# A minibinder against a bacterial thioredoxin-like fold protein

The target is a bacterial thioredoxin-like fold domain-containing protein.

Target sequence: MAQRHIEVFTTGCPGCEPAVNLVHEMAGPNCQVVVRDLRSNGDATAKAAEYGITRVPAVVVDGRVAECCTGAHGPTREGLSAAGVGRC

Starting binder: STRELLSNIATAAPEELEGLVYVADAIWLLLARKGKMREARRLKRMVERTIRENHPDEKEMLRMAARLMN

All structures and outcomes here are computed rather than measured, with each predicted complex assessed at its binding interface.

## Around the target's Thr54 and Arg55

Step 1 makes Asn8Met in binder helix 1, with the starting design as the reference. Asn8 hydrogen-bonds to target Thr54, including its backbone, and lies against target Arg55. The variant is inferior by the score and has no reliable pose. Methionine lacks the amide that makes these bonds, which probably explains the loss.

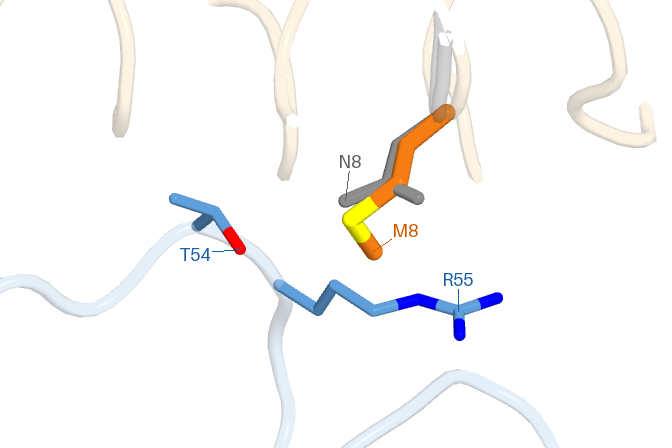
Asn8Met is overlaid on the earlier pose near target Thr54 and Arg55, with the old side chain gray, the new one orange and target residues blue. Here and below, any dashes link polar atoms that lie close in one sampled model; the text counts only contacts that most of the models share.

Step 2 is Glu4His/Val23Thr. Glu4 grazes target Thr54, while Val23, in helix 2, packs against target Thr54 and Arg55. The pair comes out behind in the prediction, with its placement uncertain. A hydroxyl may be unwelcome where valine packs, but the histidine could also be responsible.

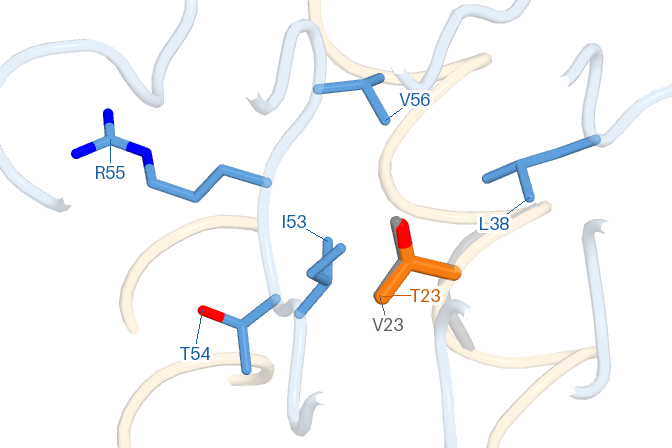
Val23Thr is overlaid on the earlier pose near target Thr54, Arg55 and Val56.

Step 3, Asn8Trp/Ile27Leu, replaces the same hydrogen-bonding asparagine and an isoleucine that brushes target Ala49. It is predicted to impair binding greatly, and no dependable complex emerges. Like methionine, tryptophan cannot reproduce the amide's bonding, and its bulk may add to the cost. The share due to Leu27 is unknown.

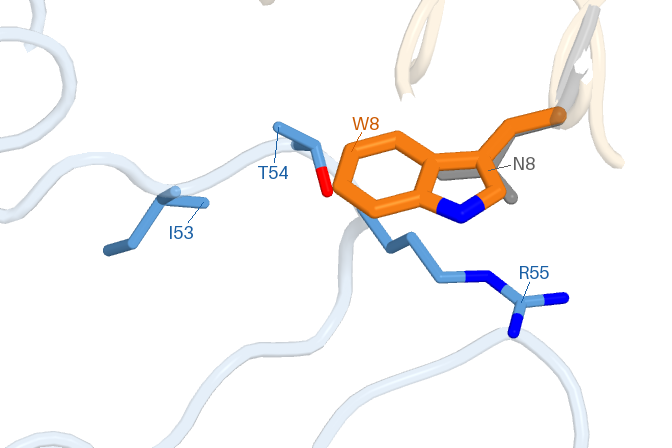
Asn8Trp is overlaid on the earlier pose beside target Ile53, Thr54 and Arg55.

Step 4 combines Leu5His/Leu20Trp/Tyr22Asp. Leu5 lightly touches target Thr54, Leu20 rests on target Arg55, and Tyr22 covers target Thr11, Leu38 and Arg39. The result is far inferior by the score, and the binder cannot be placed with confidence. Losing the tyrosine's broad surface and crowding position 20 are both plausible causes.

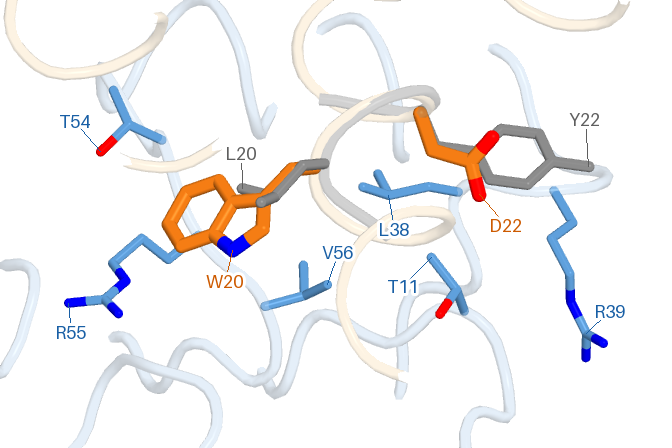
Tyr22Asp and Leu20Trp are overlaid on the earlier pose near target Thr11, Leu38, Arg39 and Arg55.

## Helix 2 between the target's Thr11 and Arg55

Step 5 tests Gly19Tyr, at a glycine that only just reaches target Thr11 and Val56. The prediction puts the variant behind and leaves its pose in doubt. The helix probably runs too close to the target here to accommodate an aromatic ring.

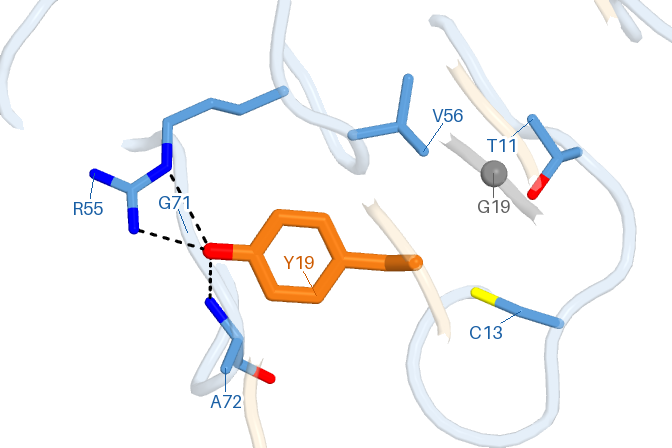
Gly19Tyr is shown with target Thr11, Cys13, Arg55 and Val56.

In step 6, Leu20Ile alters the leucine lying on target Arg55. This is predicted to impair binding, again without a trustworthy pose. Isoleucine is equally hydrophobic but branches nearer the backbone, so leucine's shape appears to matter.

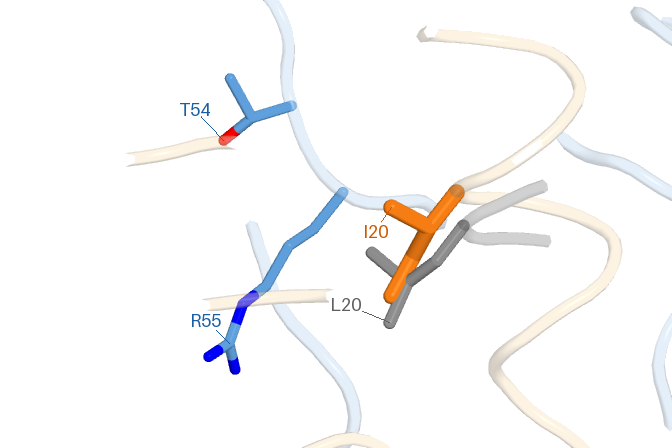
Leu20Ile is shown beside target Thr54 and Arg55.

Step 7 makes Gly19Ser, at the glycine that skims target Thr11 and Val56. It comes out far ahead in the prediction and becomes the reference. Ser19 packs against target Thr11. It likely fills a narrow gap without tyrosine's bulk, while offering a hydroxyl to a polar neighbour.

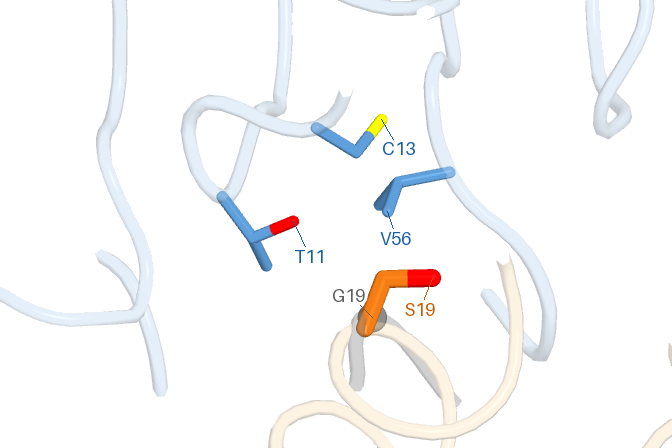
Gly19Ser is shown with target Thr11, Cys13 and Val56.

## Along the binding face of helix 2

Step 8 is Ser19Ala/Ala26Thr/Leu30Ile, at residues that pack against target Thr11, Thr45 and Ala49, respectively. By the score, it is far inferior. Ala19 retains only a faint contact with target Thr11, and binder Leu5 loses its packing on target Thr54, while Thr26 and Ile30 keep their partners. The missing hydroxyl may matter, as may the addition of two β-branched residues, which suit helices less well.

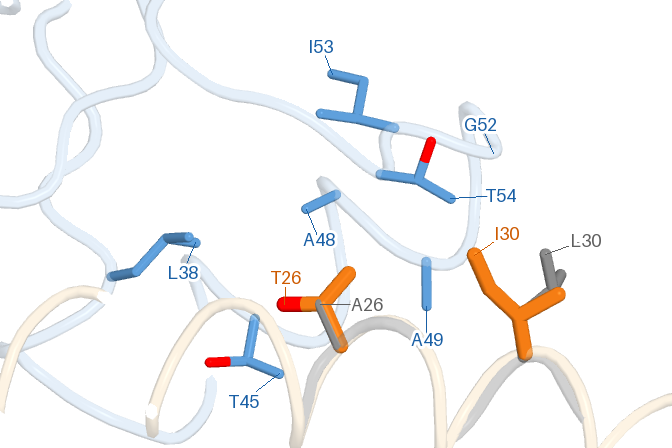
Leu30Ile and Ala26Thr are shown near target Thr45, Ala48 and Ala49, with the old binder overlaid on the new pose.

Step 9 pairs Glu16Asp/Leu30Phe. Glu16 forms a salt bridge with target Arg55 and contacts target Ala72, and Leu30 sits on target Ala49. The variant falls far behind in the prediction. Asp16 still touches target Ala72 but forms no salt bridge, perhaps because it is too short. Phe30 lies on target Gly42 and Thr45 instead. Binder Val23 gains packing, but Asn8 loses its bond to the target Thr54 backbone and Ser19 leaves target Thr11, suggesting that the binder has shifted.

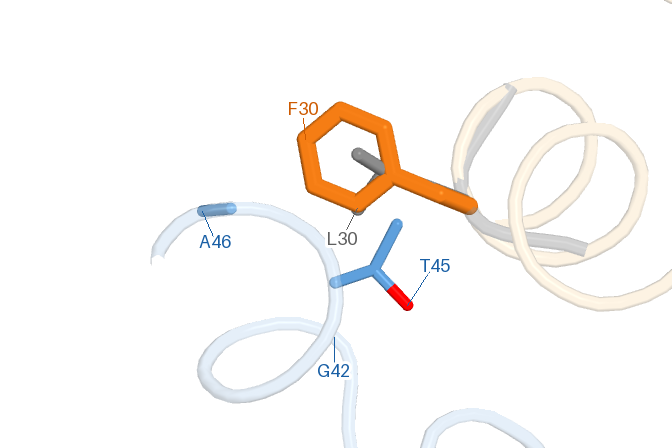
Leu30Phe is shown near target Gly42, Thr45 and Ala46, with the old binder overlaid on the new pose.

Step 10, Thr11Asn/Glu16Trp, changes the binder's own Thr11, which grazes target Arg55, and the salt-bridging glutamate. It is predicted to impair binding severely. Asn11 makes no lasting contact, and Trp16 packs against target Gly15, Pro57 and Ala72. Binder Ser19 gains a hydrogen bond to target Thr11, and Val23 and Leu29 gain packing. These additions apparently cannot make up for the lost charge pair, although Asn11 may contribute to the decline.

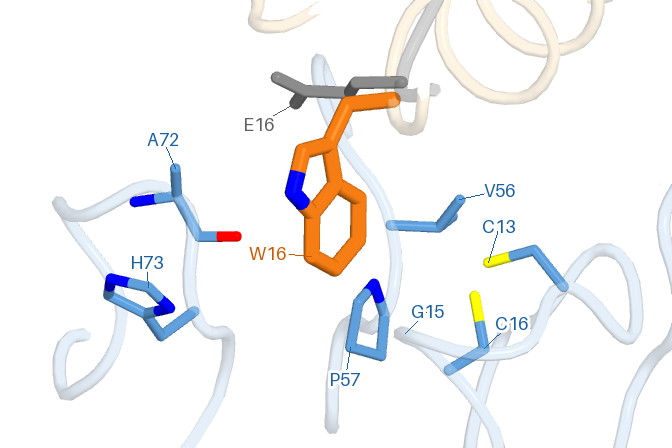
Glu16Trp is shown with target Gly15, Pro57 and Ala72.

## The target loops around Arg39 and Arg55

Step 11 introduces Asp25Arg/Arg63Asp, in helices 2 and 4, where neither original residue has a steady target contact. The pair is superior by the score and is carried forward. Arg25 hydrogen-bonds to the backbone of target Leu38 and Arg39 and to target Asn41, and binder Leu29 gains packing on target Thr45. Arginine's long reach and multiple donors offer a likely explanation. Asp63 makes no steady contact, though an indirect effect cannot be excluded.

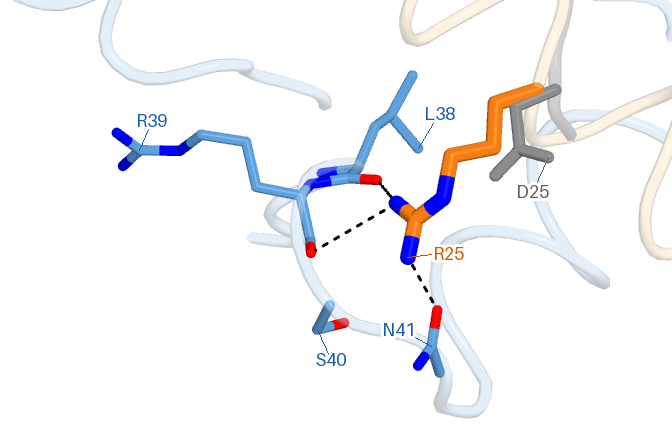
Asp25Arg is shown with target Leu38, Arg39, Ser40 and Asn41.

In step 12, Tyr22Met replaces the ring that spans target Thr11, Leu38 and Arg39. The variant comes out behind in the prediction. Met22 keeps target Thr11 and Arg39 but misses Leu38. Hydrogen bonds from binder Asn8 to target Arg55 and from binder Arg25 to the target Arg39 backbone also disappear. A broad, rigid ring probably seats the helix better than a flexible chain does.

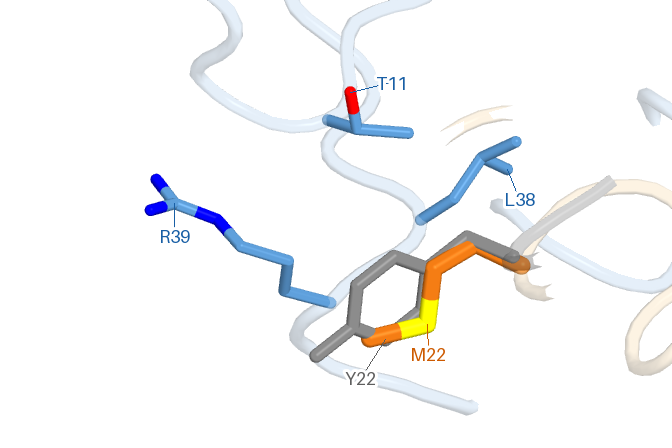
Tyr22Met is shown with target Thr11, Leu38 and Arg39.

Step 13, Glu16Gln/Leu20Asn, changes two partners of target Arg55, one forming the salt bridge and the other packing against it. Binding is predicted to be impaired. Gln16 only brushes target Ala72, and Asn20 hardly reaches target Thr54. Binder Leu5 and Asn8 also lose packing on target Thr54 and Arg55, respectively. The arginine seems to need a counter-charge, nonpolar cover, or both.

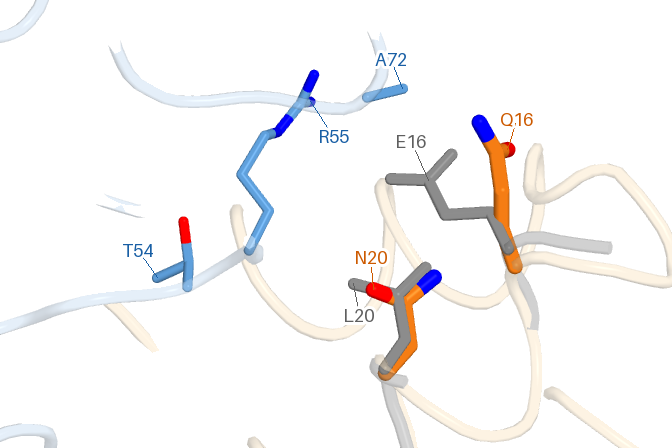
Glu16Gln and Leu20Asn are shown with target Thr54, Arg55 and Ala72.

## Facing the target helix at Thr45 and Ala49

Step 14 combines Glu4Lys/Leu30Phe/Lys44Arg. In the reference, Glu4 packs against target Thr54, Leu30 rests on target Ala49, and Lys44, in helix 3, has no regular target partner. The combination is predicted to improve binding and becomes the reference. Lys4 stays on target Thr54, Arg44 has no steady contact, and Phe30 covers both target Ala49 and Glu50, although binder Arg25 loses its bond to the target Arg39 backbone. The ring's wider coverage may help, but its effect is not isolated. Phe30 sits differently in step 9, where the salt bridge is absent, so any benefit may depend on the rest of the interface.

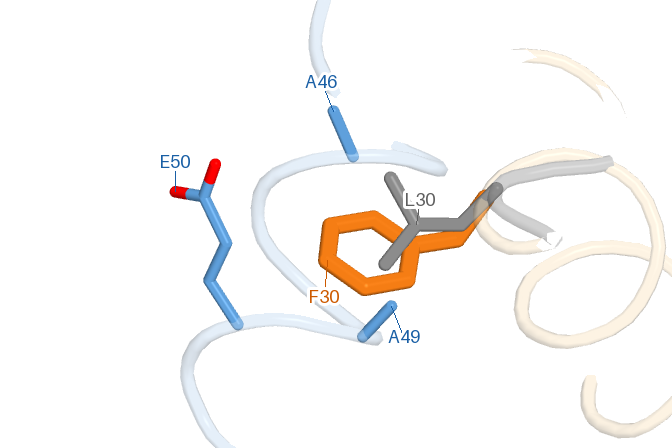
Leu30Phe is shown with target Ala46, Ala49 and Glu50.

Step 15 is Ile27Val/Leu29Tyr. Ile27 lightly touches target Ala49 and Ile53, and Leu29 packs against target Thr45. The score ranks this variant as inferior. Val27 loses steady contact, and Tyr29 merely skims target Asn41 and Thr45. Both positions appear to fit less closely, and either could account for the result.

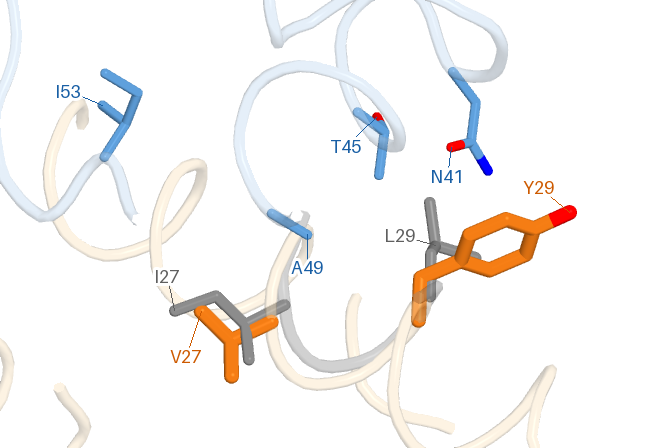
Leu29Tyr and Ile27Val are shown with target Asn41, Thr45, Ala49 and Ile53.

Step 16 makes Arg33Glu, at an arginine that hydrogen-bonds to target Thr45. The variant is about level with the reference in the prediction and is not adopted. Glu33 has no persistent target contact, so this peripheral bond probably contributes little.

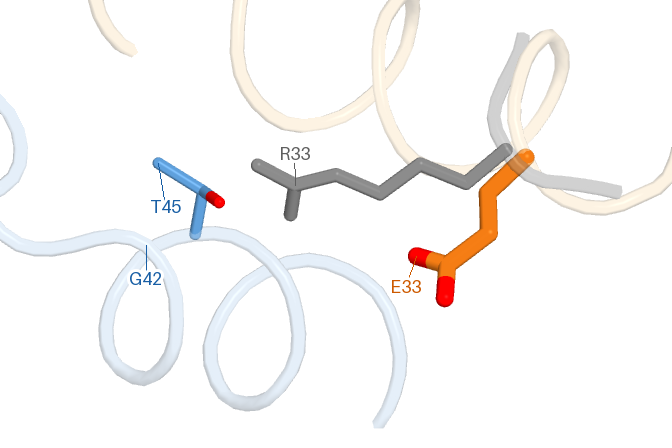
Arg33Glu is shown with target Gly42 and Thr45.

## The interface as a whole

The best design is that of step 14, carrying Glu4Lys/Gly19Ser/Asp25Arg/Leu30Phe/Lys44Arg/Arg63Asp. It is far superior to the start by the score, and its interface is predicted with confidence.

Final binder: STRKLLSNIATAAPEELESLVYVARAIWLFLARKGKMREARRLRRMVERTIRENHPDEKEMLDMAARLMN

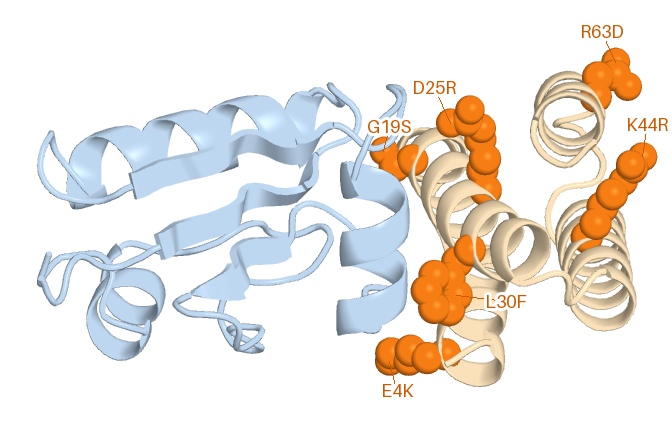
The whole final complex is shown with the target pale blue, the binder pale orange and side chains that differ from the start as orange spheres.

The predictions favor a binder that surrounds the target's Thr54 and Arg55. This takes a hydrogen-bonding amide at binder position 8, a glutamate long enough for the salt bridge at 16, and nonpolar packing from Leu5, Leu20 and Val23. Opposite target Thr11, they favor a small hydroxyl-bearing residue at 19, where serine both packs and hydrogen-bonds in the final model, and an aromatic ring at 22 that also reaches target Arg39.

Along the target helix, binder Ala26, Leu29 and Phe30 provide nonpolar cover from target Thr45 to Glu50, while the bond from binder Arg33 appears dispensable. Arginine at 25 is favored only tentatively, since it arrives with a second substitution and its bonds are not among the final model's steady contacts.

The predictions disfavor a hydrophobic replacement for Asn8, a large ring at 19, isoleucine at 20 and loss of the ring at 22. They also suggest keeping Glu16, since every variant that gives up its salt bridge comes out behind, although each carries another substitution as well.